Q: The target is the bacterial regulatory protein MunI: MNKQTDLILIGEQIRKIRKEKGFSQEGFANFIEMNRGYYGTVERGEANVTVLNLLKILKGLDTTPNELFPPTTYRAKKNIG

The starting binder is a nanobody, numbered sequentially along its chain: QVQLVESGGGLVQAGGSLRLSCAASGFTVSSVIMGWYRQAPGKQRELVAAILSNGRTYYADFVKGRFTISRGNAKNTVYLQMNSLSVEDTAVYYCATLGPAGGPSSGRRYWGQGTQVTVSS

Computed backbone of the complex, before any changes:
């Protein structure tokens, strides 16, 4: 597991959801009270974003951690039978 | 049973004002981020304004200080005050939740039916 890859994937998902909801990058950063330059680095996967900053982003996107993070646990329904 | 019902649209002269209302049922408007979107003919739907549960607001750049989003929690209603309207503001305006609403098993965003705003020169 590559830390650079995980940060890029999280940043790309943040960007995707922000765009889907119609926010500009700069306007969204201001909406959640986050520095515009720093927020840009989060979307590009250049910052090792803190949990508290991720919580600000989740609240502003009105979404859940599952929408941002790759799955950390795999659950398969194969064992039902 | 989540429902969003917009009202207040209509025909208005350039420079005029309109106040849009969005009455919500099936959830509390302060429990989610509420927003106004608009769609002009032949264009993609675009976010106009949004309001956080704590009251902090977002406005698209084209608003230029002319519109104000607000909420009346006692009436479970979201408003968009639109001043200094121009022909470029002509569109159908939609109220929407930005995230899931209607309780733990809802899993979806909700949209109103839309209200037409037409600005004549």
């Amino acid at each position: 597991m590559n830390k650079q890859t995980d940060l890029i994937l999280i940043g790309e998902q943040i960007r995707k959801i922000r765009k889907e909801k119609g926010f500009s990058q700069e306007g969204f950063a201001n909406f959640i009270e986050m520095n515009r330059g720093y927020y840009g680095t989060v979307e590009r996967g250049e910052a090792n974003v803190t949990v508290l900053n991720l919580l600000k982003i989740l609240k502003g996107l009105d979404t859940t951690p599952n929408e941002l993070f790759p799955p950390t646990t795999y659950r398969a329904k194969k064992n039902i039978g | 049973q989540v429902q969003l019902v917009e009202s207040g649209g209509g025909l208005v002269q350039a420079g005029g004002s309109l106040r849009l209302s969005c009455a919500a049922s099936g959830f509390t408007v302060s429990s989610v981020i509420m927003g106004w979107y608009r769609q002009a003919p032949g264009k993609q739907r675009e976010l106009v304004a949004a309001i956080l549960s704590n009251g902090r607001t977002y406005y698209a750049d084209f608003v230029k200080g002319r519109f104000t989003i607000s909420r009346g929690n006692a009436k479970n209603t979201v408003y968009l005050q639109m001043n200094s309207l121009s022909v470029e503001d002509t569109a159908v305006y939609y109220c929407a939740t930005l995230g899931p609403a209607g309780g733990p098993s809802s899993g979806r965003r909700y949209w109103g039916q839309g209200t037409q705003v037409t600005v004549s020169s």

A: All structures and outcomes here come from computation, not from experiment.

Q: Does the p.Pro100Lys variant outperform the starting nanobody at binding?

A: Yes, it is predicted to. In the binder's CDR3, Pro100 only grazes target Asp62, while lysine grazes target Glu67. A positive charge may suit these acidic neighbours, though such faint contacts explain little. This variant becomes the parent, the design that further mutations build on.

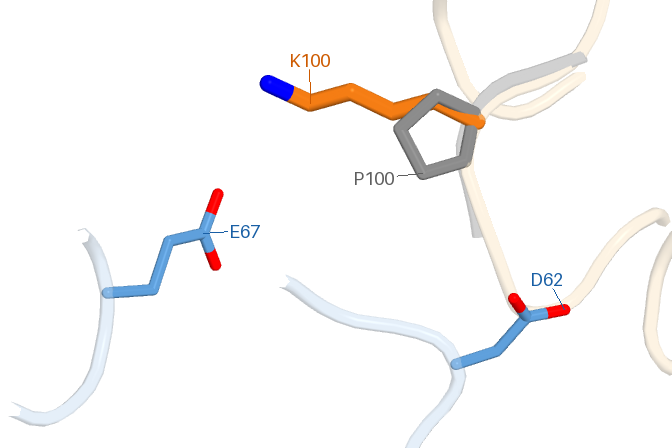
The p.Pro100Lys mutation, with the old side chain gray, the new one orange, and target Asp62 and Glu67 blue. Throughout, dashed lines are the polar contacts of just the one model drawn; the text goes by what most predictions agree on, which may be fewer bonds.

Q: How's binding affected by p.Val32Tyr, p.Leu98Phe and p.Arg109Asn together?

A: Very negatively, in the prediction. The parent's Leu98 rests against target Phe23 and makes a backbone hydrogen bond to target Lys21. Its Val32 skims target Asp62, and its Arg109 skims target Glu20 and Lys21. The variant cannot be placed reliably, and no single mutation can be blamed. The parent stays.

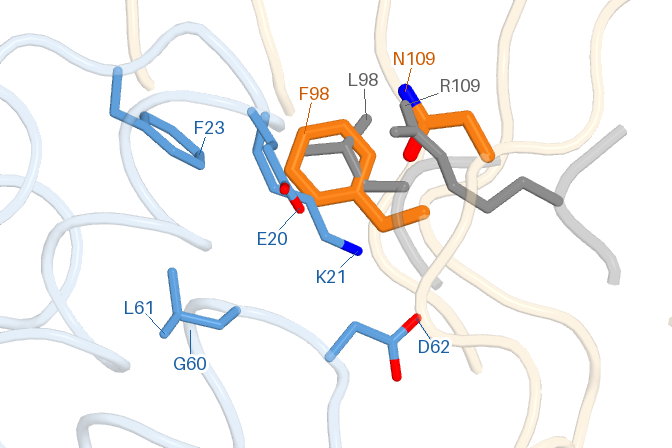
Mutations p.Leu98Phe and p.Arg109Asn, with target Glu20, Lys21, Phe23 and Asp62.

Q: How does binding shift, if at all, with p.Val32Arg, p.Leu98Ile and p.Gly102Arg?

A: Predicted binding shifts upward. Arg32 in CDR1 and Arg102 in CDR3 both form salt bridges with target Asp62, which valine hardly reached and glycine did not steadily contact. Binder Ile98 keeps leucine's contacts. Elsewhere, binder Ala50 gains packing against target Phe31, while binder Ile33 loses its backbone hydrogen bond to Asp62. Charge pairing plausibly helps, but the mutations are not tested separately. All three enter the parent.

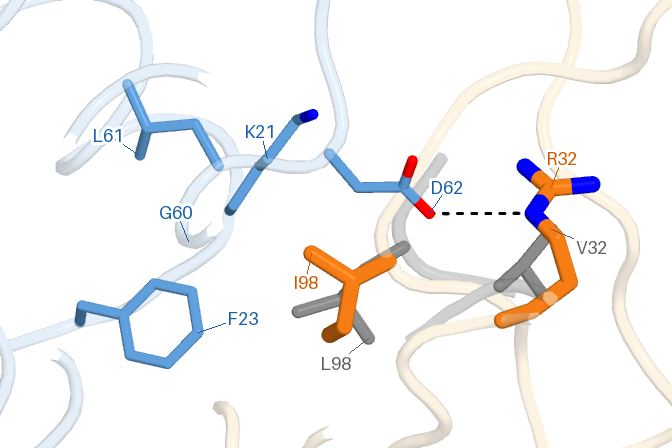
Mutations p.Leu98Ile and p.Val32Arg, with target Lys21, Phe23 and Asp62.

Q: Does p.Arg109Gln make this a weaker binder?

A: Yes, far weaker by prediction, so it is dropped. Glutamine loses this CDR3 arginine's light touch on target Glu20 and Lys21. Binder Ile98 gains packing against Lys21, but binder Arg102 loses its salt bridge to target Asp62, suggesting an indirect effect on the loop.

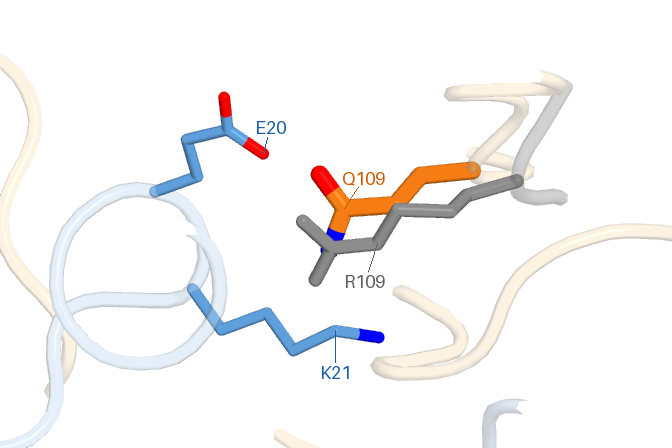
The p.Arg109Gln mutation, with target Glu20 and Lys21.

Q: Is the p.Arg56Pro variant a stronger binder?

A: No, it is modelled as weaker. In CDR2, Arg56 hydrogen-bonds to target Asn30 and the backbones of Asn30 and Phe31, and lies against target Glu33, forming a salt bridge. Proline has neither the charge nor the hydrogen-bond donors, and merely brushes Phe31 and Glu33. Arginine stays.

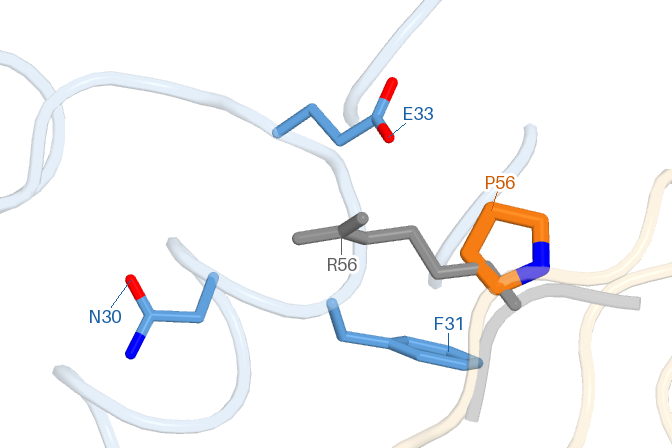
The p.Arg56Pro mutation, with target Asn30, Phe31 and Glu33.

Q: Does a variant with p.Ile33Met, p.Tyr58Asn and p.Ile98Pro outperform the parent?

A: No, it is predicted to underperform badly and is set aside. In the parent, Ile33 sits against target Phe31, Gly60 and Asp62. Binder Tyr58 covers target Phe23, Gly27 and Phe31 and hydrogen-bonds to the backbone of target Ser24. The variant has no dependable bound structure. Losing the aromatic ring could matter, as could proline disturbing the backbone bond to target Lys21, but this round cannot separate the causes.

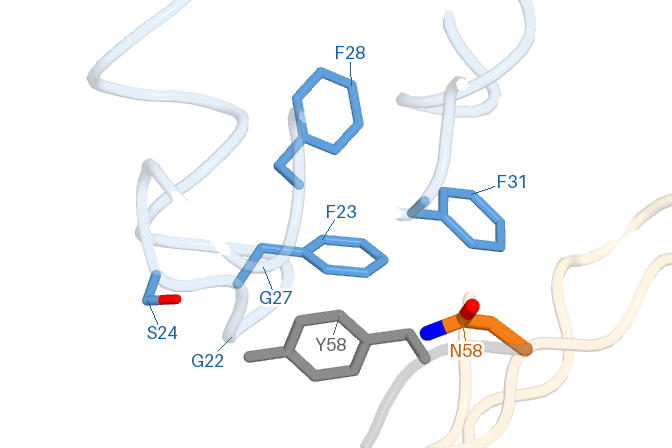
The p.Tyr58Asn mutation, with target Phe23, Ser24, Gly27 and Phe31.

Q: How's binding affected by p.Ala50Glu?

A: Computed binding suffers greatly, so alanine remains. Ala50 in CDR2 nestles against target Phe23 and Phe31. No convincing complex emerges with glutamate, probably because a larger, charged side chain fits poorly against those nonpolar rings.

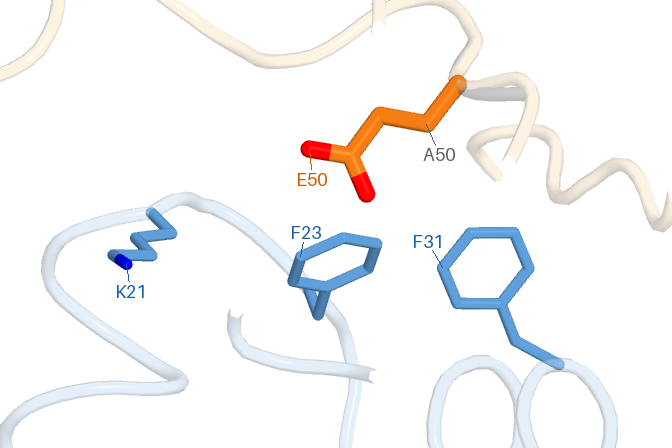
The p.Ala50Glu variant laid onto the parent's pose, with target Lys21, Phe23 and Phe31.

Q: Can you tell me how binding shifts, if at all, with p.Arg56Met?

A: It shifts sharply downward in the model. Methionine still lies against target Glu33 but gives up arginine's salt bridge and hydrogen bonds, and binder Arg102 loses its bridge to target Asp62. As with proline, the missing polar contacts seem important, and length alone does not replace them. The parent stands.

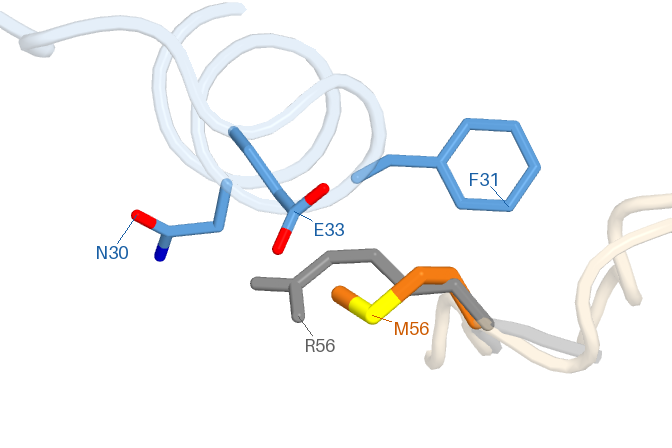
The p.Arg56Met mutation, with target Asn30, Phe31 and Glu33.

Q: Does p.Gly99Lys weaken binding?

A: Yes, predicted binding is much weaker, and glycine is kept. Gly99 in CDR3 makes a backbone hydrogen bond to target Asp62, whereas the lysine variant's placement is uncertain. Even beside an acidic residue, a positive side chain may lack room here.

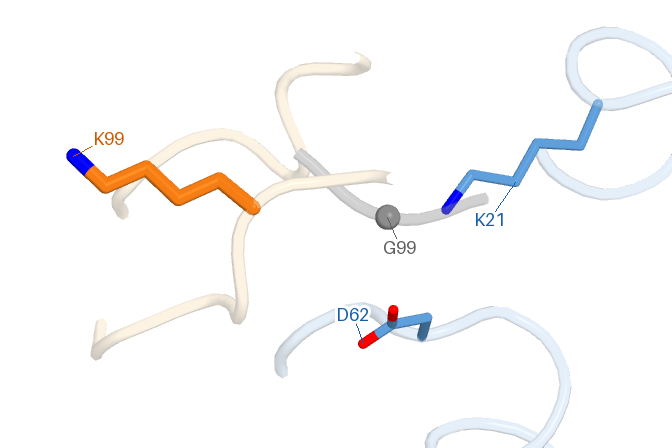
The p.Gly99Lys variant laid onto the parent's pose, with target Lys21 and Asp62.

Q: Is the p.Gly99His variant a stronger binder?

A: No, it is expected to be far weaker and is discarded. Again, no trustworthy structure shows whether the bond to target Asp62 survives. Two different side chains faring poorly suggests that the loop needs glycine's small size or backbone freedom.

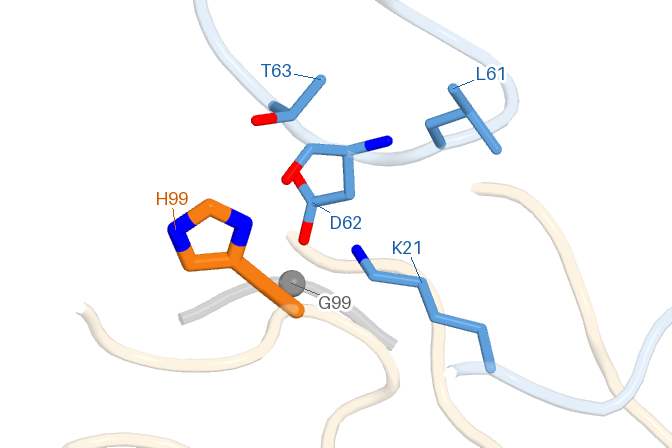
The p.Gly99His mutation, with target Lys21, Leu61, Asp62 and Thr63.

Q: Does combining p.Ile33Asn, p.Ala50Tyr and p.Thr57Ser outperform the parent?

A: No, it falls far short in the prediction, so the parent is unchanged. Binder Ile33 and Ala50 both press against target Phe31, which binder Thr57 scarcely reaches. The variant's contacts are unresolved. Added polarity at 33 or bulk at 50 could spoil this nonpolar fit, but neither is isolated.

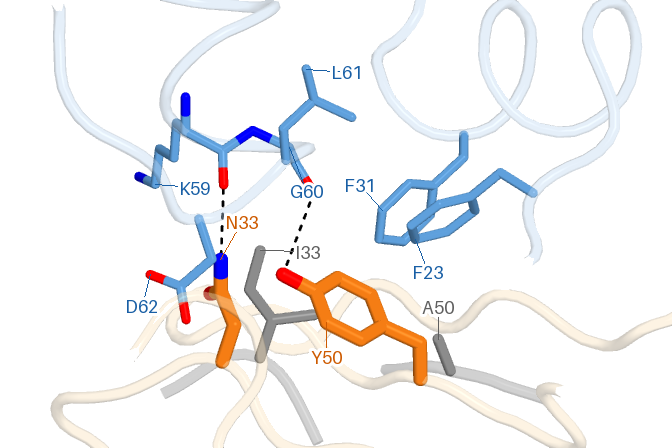
Mutations p.Ile33Asn and p.Ala50Tyr, with target Phe23, Phe31, Gly60 and Asp62.

Q: How's binding affected by p.Ala50Leu?

A: Very negatively, by computation. Alanine's fit against target Phe23 and Phe31 gives way to an uncertain complex. Since leucine is nonpolar, size looks like the problem it shares with glutamate and tyrosine. Alanine stays.

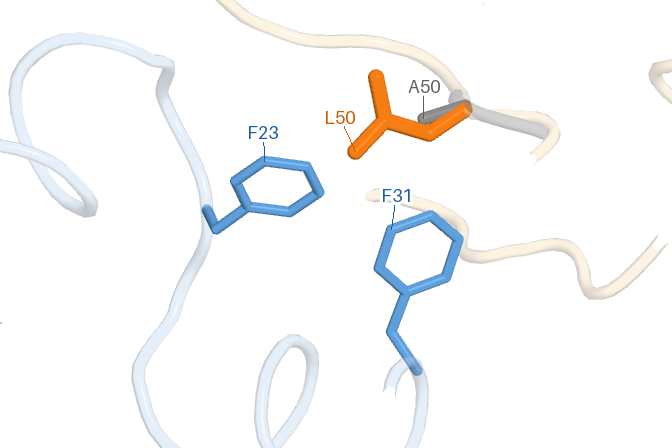
The p.Ala50Leu variant laid onto the parent's pose, with target Phe23 and Phe31.

Q: Which way, if any, does binding shift with p.Arg109Lys?

A: Predicted binding shifts steeply downward, so arginine is retained. Its slight contact with target Glu20 and Lys21 disappears. Binder Tyr37 also stops packing against Lys21, and binder Ile98 and Gly99 lose their backbone bonds to target Lys21 and Asp62, respectively. Taken with glutamine, this suggests that arginine supports CDR3 through more than charge, though its own contacts do not show how.

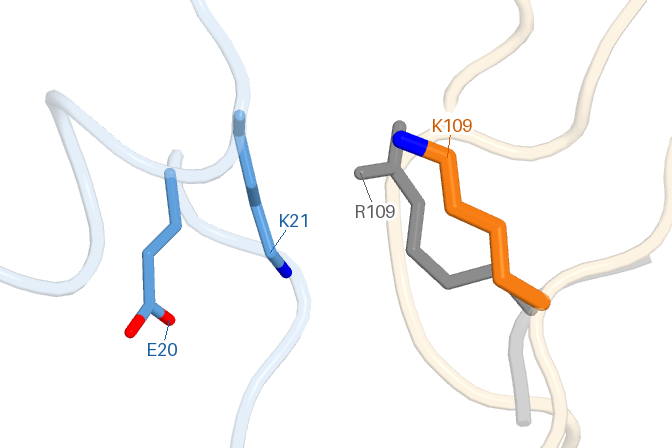
The p.Arg109Lys mutation, with target Glu20 and Lys21.

Q: Do p.Arg32Tyr, p.Ile98Leu and p.Lys100Ala make a weaker binder?

A: Yes, a much weaker one in the model, and none is kept. In the parent, Arg32 forms a salt bridge with target Asp62, and Lys100 now forms one with target Glu67. The variant removes both positive charges and has no reliable placement. Leucine at binder position 98 earlier made the same contacts as isoleucine, so the charges are likelier causes, though unproven.

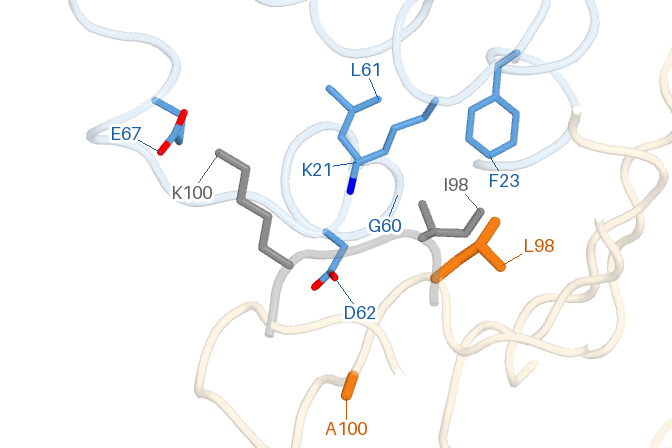
Mutations p.Ile98Leu and p.Lys100Ala, with target Lys21, Phe23, Asp62 and Glu67.

Q: Is the p.Ile33Val variant a stronger binder?

A: Yes, it is predicted to be stronger and becomes the parent. This CDR1 residue still meets target Phe31 and Asp62 but no longer rests on Gly60, while binder Ile98 gains packing against target Lys21 and Asp62. Trimming one carbon may let CDR3 settle closer.

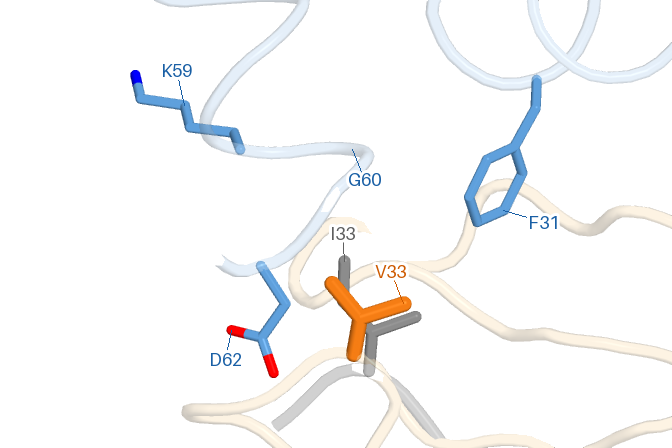
The p.Ile33Val mutation, with target Phe31, Lys59, Gly60 and Asp62.

Q: Does a variant with p.Val33Asn, p.Arg56Val and p.Thr97Ser outperform this parent?

A: No, its computed binding is far poorer, and the parent stays. It replaces binder Val33's nonpolar surface against target Phe31 and removes binder Arg56's charge beside target Glu33. Binder Thr97 only skims target Asp62. The first two mutations seem likelier to hurt, but their effects are mixed together and no dependable structure emerges.

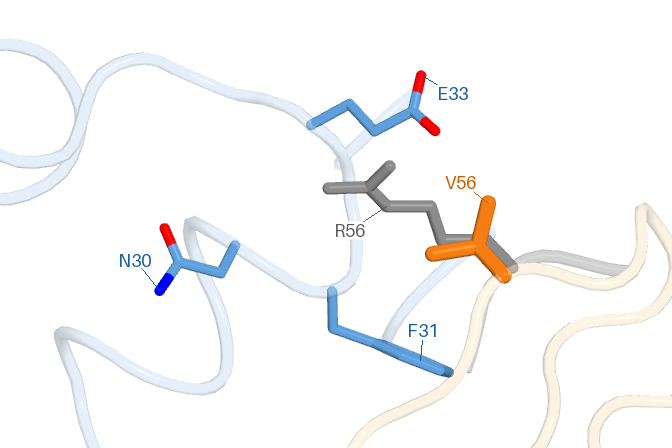
The p.Arg56Val mutation, with target Asn30, Phe31 and Glu33.

Q: Which design is best overall?

A: The one carrying p.Val32Arg, p.Ile33Val, p.Leu98Ile, p.Pro100Lys and p.Gly102Arg. It has a confidently modelled interface and is predicted to bind far better than the starting nanobody: QVQLVESGGGLVQAGGSLRLSCAASGFTVSSRVMGWYRQAPGKQRELVAAILSNGRTYYADFVKGRFTISRGNAKNTVYLQMNSLSVEDTAVYYCATIGKARGPSSGRRYWGQGTQVTVSS

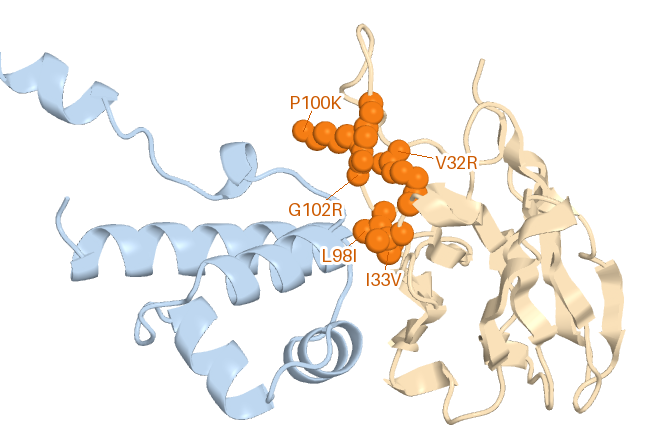
The final complex, with the target pale blue, the binder pale orange, and side chains that differ from the start as orange spheres.

Q: What does this target want from a binder?

A: The predictions favor a close nonpolar fit around target Phe23 and Phe31, supplied by binder Val33, Leu47, Ala50, Leu52, Tyr58 and Ile98. Hydrogen bonds secure it, from binder Tyr37 and the Ile98 backbone to target Lys21, and from the binder's Gly99 backbone to target Asp62.

They also favor positive side chains facing the target's acids: Arg32 and Arg102 at Asp62, Lys100 at Glu67, and Arg56 at Glu33. They argue against enlarging binder Ala50 or Gly99, replacing Arg56 with a nonpolar residue, or exchanging Arg109 even for lysine, however little it touches the target.